# Fitting a minibinder to the ATP synthase epsilon chain

This site on the ATP synthase epsilon chain poses a mixed chemical problem. Its strands intersperse small hydrophobic side chains with serines and threonines, while a largely hydrophobic helical stretch runs into an arginine-rich loop. A binder must cover the oily parts without stranding polar groups away from water.

The structures here were computed rather than measured, and every effect on binding was a judgement drawn from a prediction model's rating of the interface.

Target sequence: MRLSIVTPLSVVVDEEMESLRAEDISGSFGILPGHAAFLTSLAISVVSWRTTQKKLRFCAVRGGVLTVSDGKSVAIASREAVPGDDLATLDQTVLARFRADLEVERTEHTESTMLQINAVRQLVSRLRPRVGLGSLG

Starting 89-residue minibinder: SRYPIGIVIKDRKTGKIVEALMAFNMEPEYDEENMIFSYKLIDVKGKDQSAILQLTEFPEYEKDGDASVFTFYYKDKNGNDRAMSIAIQ

Computed backbone of the complex, before any changes:
Amino acid sequence: MRLSIVTPLSVVVDEEMESLRAEDISGSFGILPGHAAFLTSLAISVVSWRTTQKKLRFCAVRGGVLTVSDGKSVAIASREAVPGDDLATLDQTVLARFRADLEVERTEHTESTMLQINAVRQLVSRLRPRVGLGSLG
Amino acid sequence: SRYPIGIVIKDRKTGKIVEALMAFNMEPEYDEENMIFSYKLIDVKGKDQSAILQLTEFPEYEKDGDASVFTFYYKDKNGNDRAMSIAIQ
């Protein structure tokens, strides 16, 4: 399977792999070759994968979106991604920084953050939700 | 800064993904009266993926963790029923 992890600034990871683990709101999950079509939102977490040379690799992500297509590729887009060699180091330093940066963003409300919020609100306000308790009859 | 966007287009009969793409910016427009969804979008590979879709049913919205997920239903040029899911975090 082909793995790509991209940010607005660069392609951070682009290589072949045989397995991947990631984390969304439901918890940790794994992806193997032949995995069904999949779209999910990632937590602030460490993505790990095994290369075709049997090496274990890691990348911290500041949230993001993940897609699996054709059972052959996994793509991740994230605001920030930092590869590293050691899970504990990434968790203790990089993820701690991502969480601290998120807390600063929440208290400072930058113009860029407000524009992103407004775009989602405009789209949501124009759409009618179909999911709900609904009447069966 | 920019927000991550994932787009997956599925064939509604088979459930297979016919296209997947990623971006960090999108200029959406929804004309509810005419059931038209359109967007300007450059994907992460630099390709212009902008589109205009004539919808066949009302779009849907749901929350998936911190992401907002929108689903649009349309027929492509060959008459195939498509579902486009857009996740924005």

Each step made two swaps in the current lead, the best binder so far.

## The target's strands and neighbouring loops

Step 1 combined G6Y and M22V in the binder's strands. Gly6 had grazed target Leu39 and Val65, while Met22 lay against target Val65, Ala75, Ile76 and Ala77. The variant scored far below the start and had no reliable pose. Tyrosine may have crowded the interface, or valine may have lacked methionine's reach.

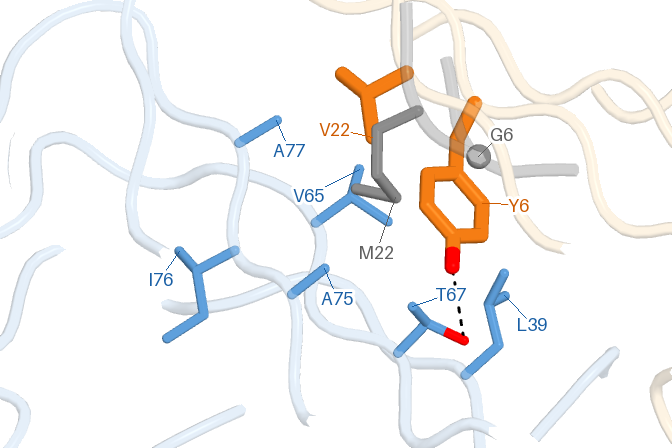
G6Y and M22V near target Leu39, Val65 and Ala77, with old side chains gray, new ones orange and target residues blue. Each close-up shows one of several predicted models, with close polar atoms joined by dashes; only those that persist from model to model count as bonds in the text.

Step 2 made the loop swaps I17R and D66S. Ile17 had rested on target Ala37, and Asp66 had brushed target Ser41. The predicted effect was strongly negative. The binder could not be placed with confidence, perhaps because charged arginine suited a small nonpolar contact poorly.

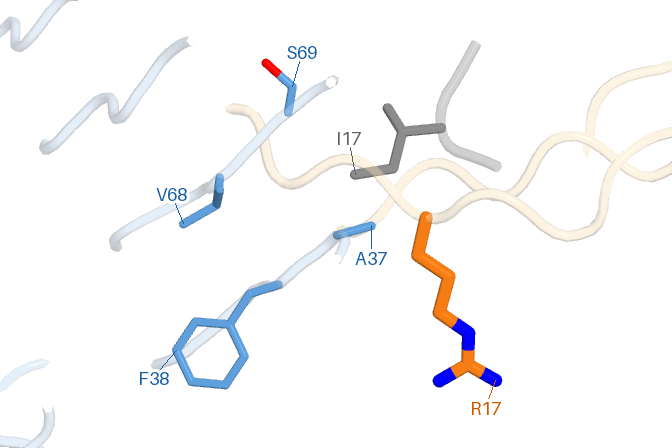
I17R, laid onto the earlier design's pose, near target Ala37, Phe38 and Ser69.

Step 3 introduced D64Y and G65F where a binder strand became a loop. Both old residues had skimmed target Ile25, and Asp64 also Thr40 and Ser41. The modelled interface deteriorated sharply. No dependable pose emerged; adjacent rings may have been too bulky, or the loop may have needed glycine's flexibility.

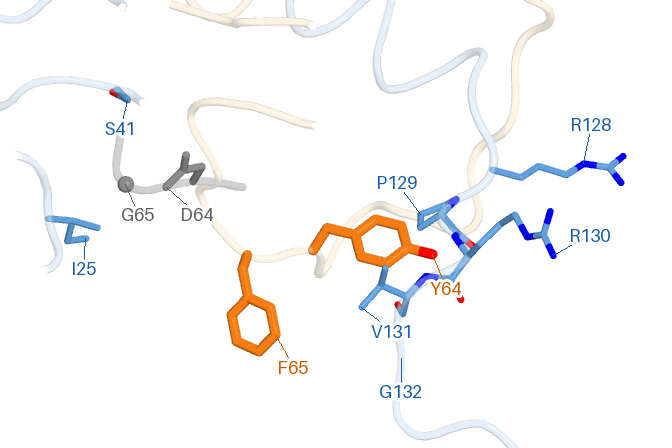
D64Y and G65F, laid onto the earlier design's pose, near target Ile25, Ser41 and Arg130.

Step 4 paired F24Y with E60K. Binder loop residue Phe24 had nestled among target Val6, Thr7, Pro8, Ala77 and Ser78, while Glu60 formed a salt bridge with target Arg130. The result was a far poorer predicted binder, with an uncertain pose. Either burying a hydroxyl or facing arginine with another positive charge could have been responsible.

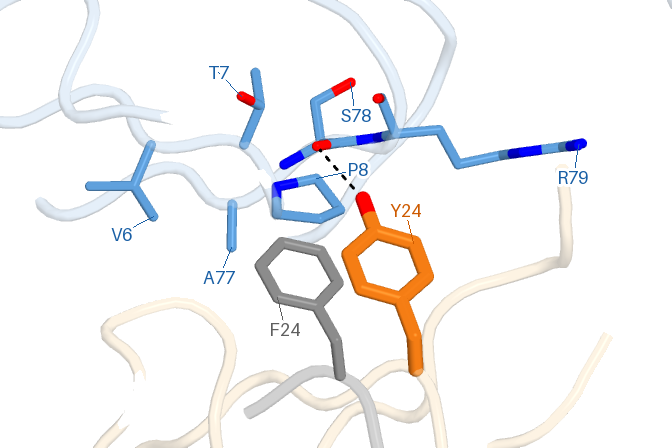
F24Y among target Val6, Pro8, Ala77 and Ser78.

Step 5 tried F24S in that same pocket, with S1A at the binder's terminus, where serine had lightly met target Ser112. The pair was predicted to be very damaging. No convincing complex formed, plausibly because serine left the ring's space empty. The start remained the current lead.

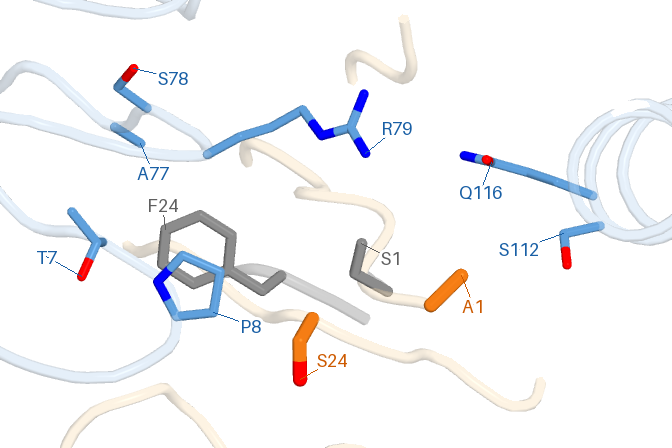
F24S and S1A with target Pro8, Ala77 and Ser112.

## The strand margins and the helix

Step 6 brought A20S on a strand and F58E in a loop. Ala20 had made only glancing contact with target Ser69, as had Phe58 with target Arg128. The variant scored above the start and became the current lead. Ser20 hydrogen-bonded to target Ser69, binder Pro4 gained target Val65, and Glu58 had no steady partner. Pairing the serines may have helped, although neither swap was tested alone.

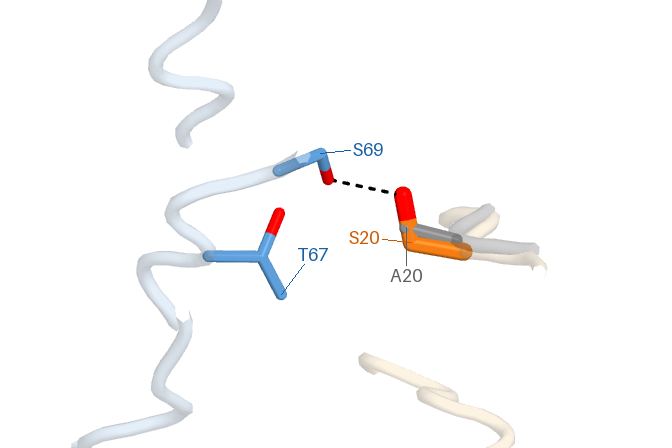
A20S beside target Thr67 and Ser69.

Step 7 made the strand swaps V8Q and D64L. Val8 had leaned on target Leu39, and Asp64 had grazed target Ile25 and Ser41. The modelled interface improved, and both swaps were carried forward. Gln8 hydrogen-bonded to the backbone of target Val68, Leu64 settled against target Thr40, and target Val65 exchanged binder Pro4 for Ala87. An amide satisfying exposed backbone and a leucine covering threonine were both plausible contributors.

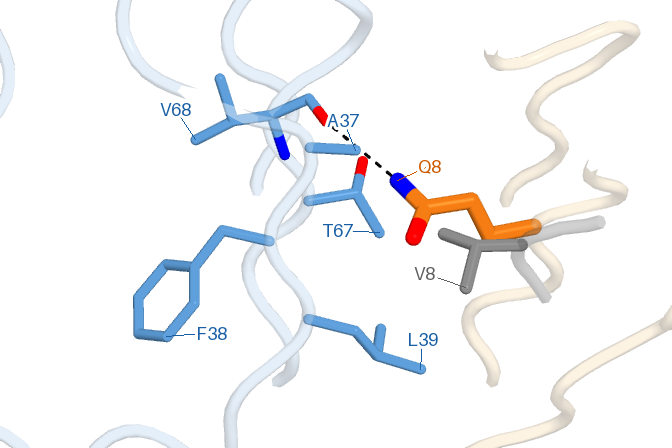
V8Q with target Phe38, Leu39 and Val68.

Step 8 combined Q8V, at that hydrogen bond, with F70I on a strand where phenylalanine had covered target Leu123, Val124 and Leu127. The predicted effect was negative. Val8 returned to target Leu39, Ile70 kept the ring's partners, and other contacts shifted. The lost hydrogen bond or thinner coverage of the helix might have explained the decline.

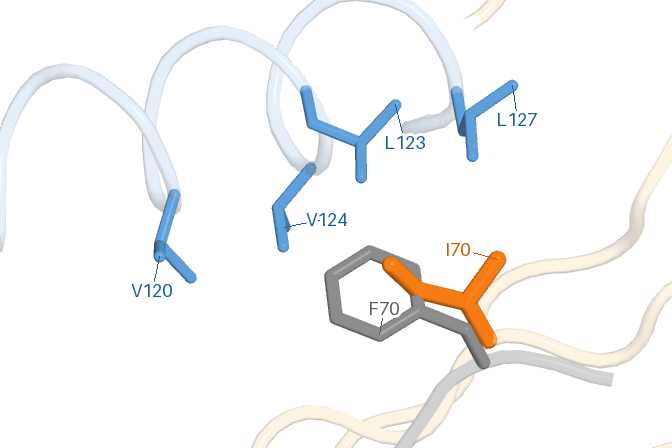
F70I against target Val120, Leu123, Val124 and Leu127.

Step 9 tested F24L, in the pocket around target Pro8 and Ala77, and L64H, where leucine had met target Thr40. It scored far below the current lead, without a trustworthy pose. Hydrophobicity alone may not have replaced a flat ring, though histidine could also have been at fault.

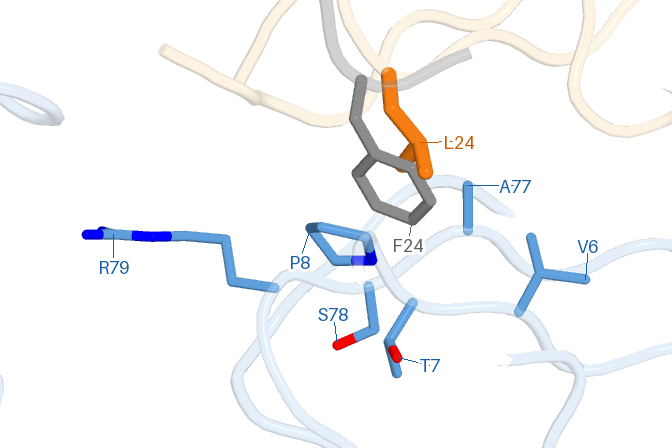
F24L among target Val6, Pro8, Ala77 and Ser78.

## The binder's outer loops and adjoining strands

Step 10 joined K16N and A67T. Loop residue Lys16 had lacked a steady target partner, while strand residue Ala67 had just reached target Ser41. The pair was predicted to be strongly damaging. Thr67 hydrogen-bonded to Ser41, but binder Gln89 lost its own bond to that serine, and contacts with target Gln116 and Val65 disappeared. The new bond may have displaced a more useful arrangement.

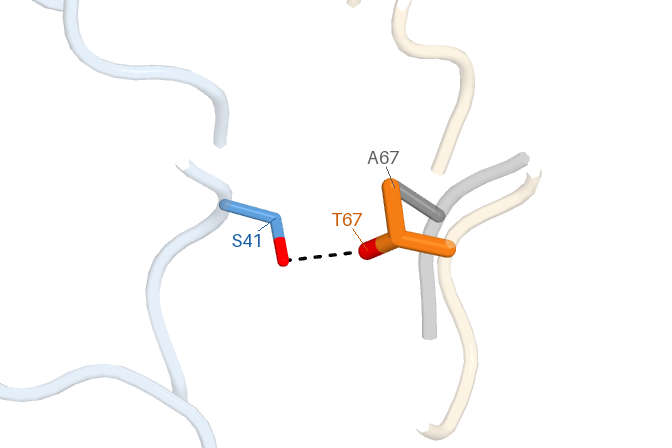
A67T beside target Ser41.

Step 11 made the loop swaps Y3F and D66L. Tyr3 had lain against target Gln116, and Asp66 had skirted target Ser41. This was a poorer predicted binder. Phe3 retained Gln116, Leu66 only brushed target Ser41 and Leu42, and the backbone of binder Gln89 lost its hydrogen bond to Gln116. That loss, or a poorly buried leucine, may have mattered.

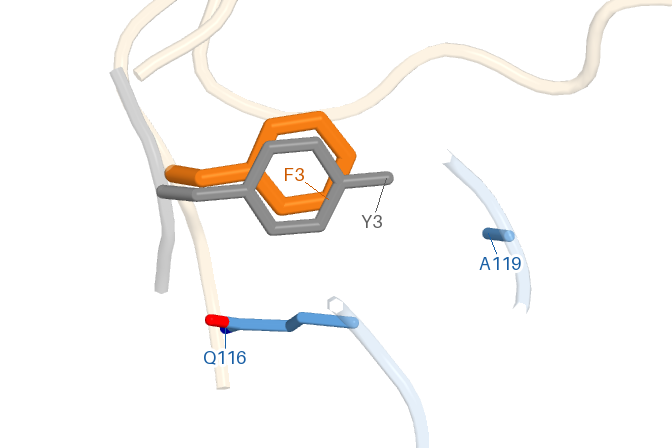
Y3F near target Gln116 and Ala119.

Step 12 applied Y3S and Q8F to the residues that had touched target Gln116 and bonded to target Val68, respectively. The pair was predicted to be tolerated, scoring about level, and the current lead stayed. Ser3 made only faint contacts, whereas Phe8 spread across target Ala37, Phe38, Leu39 and Thr67. Broader packing may have offset what was lost.

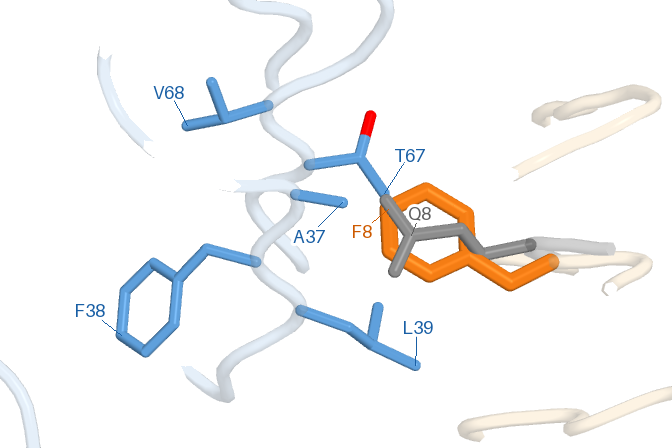
Q8F with target Ala37, Phe38, Leu39 and Thr67.

## The target's Pro8 loop and Leu123 patch

Step 13 combined F24I, in the pocket beside target Pro8, with P28M, where a strand proline had met target Leu123. The modelled interface deteriorated severely, leaving no credible pose. Branched isoleucine may have fitted badly, or removing proline may have loosened the backbone.

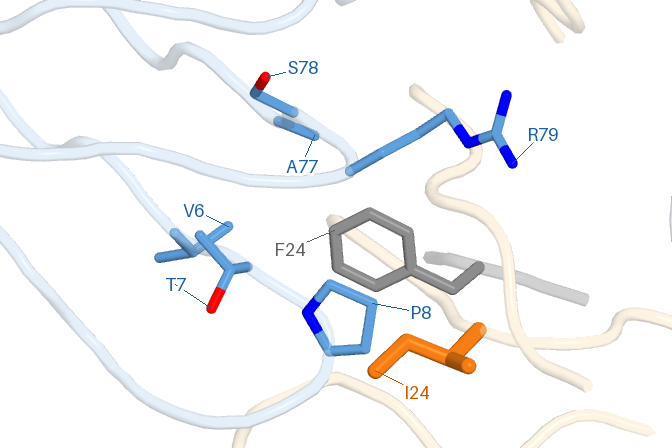
F24I among target Val6, Pro8, Ala77 and Ser78.

Step 14 paired R2D with F70I. The backbone of binder Arg2 had hydrogen-bonded to target Arg79, and Phe70 had covered target Leu123, Val124 and Leu127. The predicted effect was strongly negative. Asp2 touched target Pro8 and Ile70 kept the same neighbours, but the binder gained target Ala119 and Val120 contacts while losing others to Gln116, Arg126 and Val65. This suggested a less favorable seating on the helix, attributable to neither swap alone.

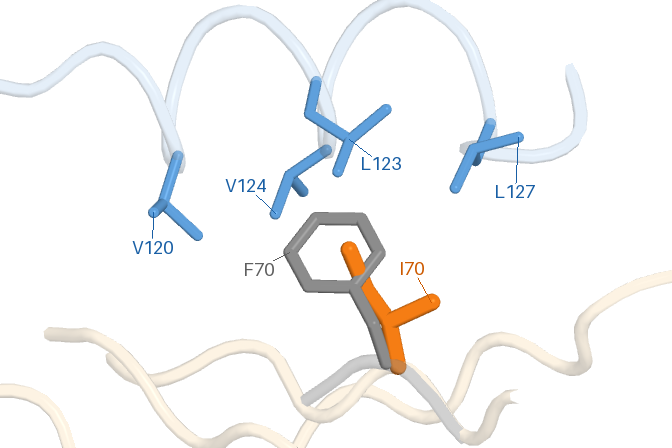
F70I with target Val120, Leu123, Val124 and Leu127.

## The target's Ala37 rim and helix flanks

Step 15 introduced I17L and S68I. Loop residue Ile17 had contacted target Ala37, and strand residue Ser68 had scarcely reached target Val120. The pair was predicted to be advantageous and joined the current lead. Leu17 touched target Ala37 and Ser69, while Ile68 met target Met114. Binder Tyr3 moved from target Gln116 to Ile117, and binder Gln8 added target Leu39. Greater nonpolar burial was a likely reason.

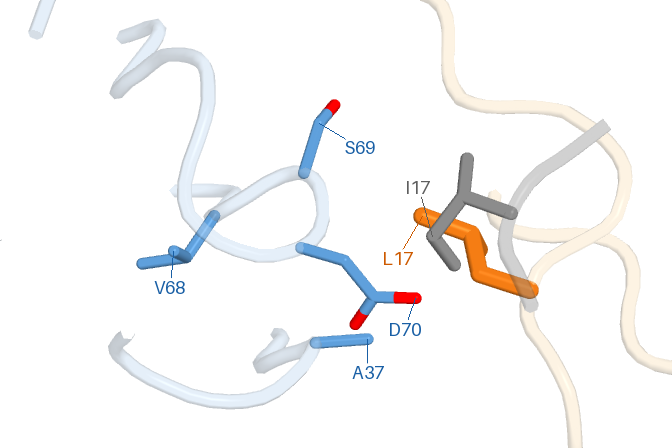
I17L near target Ala37, Ser69 and Asp70.

Step 16 tried L17W, where leucine had spanned target Ala37 and Ser69, and K63V, where a strand lysine had grazed target Met114. The variant scored about the same and was not kept. Trp17 additionally reached target Asp70, while Val63 remained marginal. This rim apparently had room for bulk without clearly rewarding it.

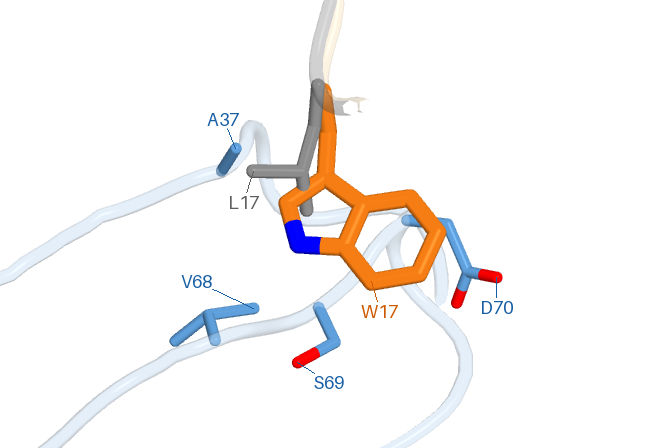
L17W near target Ala37, Ser69 and Asp70.

Step 17 made the strand swaps K10D and Y61F. Lys10 had brushed target Ala37. Tyr61 had lain along target Val124, Leu127, Arg128 and Pro129, with backbone-to-backbone hydrogen bonds to Arg128 and Arg130. The variant scored below the current lead. Phe61 preserved those interactions and added target Leu136, while Asp10 had no steady partner. Elsewhere, binder Met22 and Leu64 lost target Thr67 and Thr40, respectively. Contacts at the swapped positions did not explain the drop.

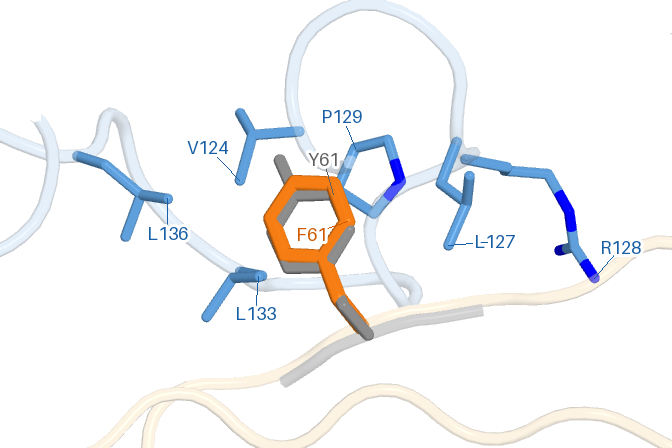
Y61F with target Val124, Leu127, Arg128, Pro129 and Leu136.

## The whole interface

The best design came from step 15 and carried V8Q, I17L, A20S, F58E, D64L and S68I. It scored far above the start, with a confidently predicted interface.

Final sequence: SRYPIGIQIKDRKTGKLVESLMAFNMEPEYDEENMIFSYKLIDVKGKDQSAILQLTEEPEYEKLGDAIVFTFYYKDKNGNDRAMSIAIQ

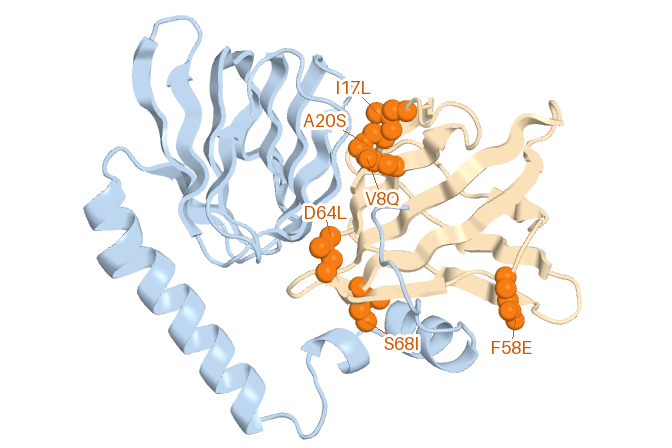
The final complex, with the target pale blue, the binder pale orange and side chains differing from the start as orange spheres.

The predictions favored a binder with two hydrophobic centres. Binder Pro4, Met22 and Phe24 covered the target's strands and Pro8 loop, while binder Pro28, Tyr61, Phe70 and Phe72 covered the helix and its exit. Polar contacts framed them: binder Gln89 bonded to target Ser41 and nearby backbone, and in the final model binder Glu58 formed a salt bridge with target Arg128, as Glu60 and Glu62 did with target Arg130.

At the binder's margins, the favored choices were glutamine at 8, leucine at 17, serine at 20 and aliphatic side chains at 64 and 68, with aromatics tolerated at 8 and 17. Since swaps came in pairs, each preference remained an inference. The predictions argued most consistently against replacing binder Phe24, and also against shrinking Phe70 or Met22, placing positive charge at 17 or 60, adding rings at 6, 64 or 65, and competing with Gln89 for target Ser41.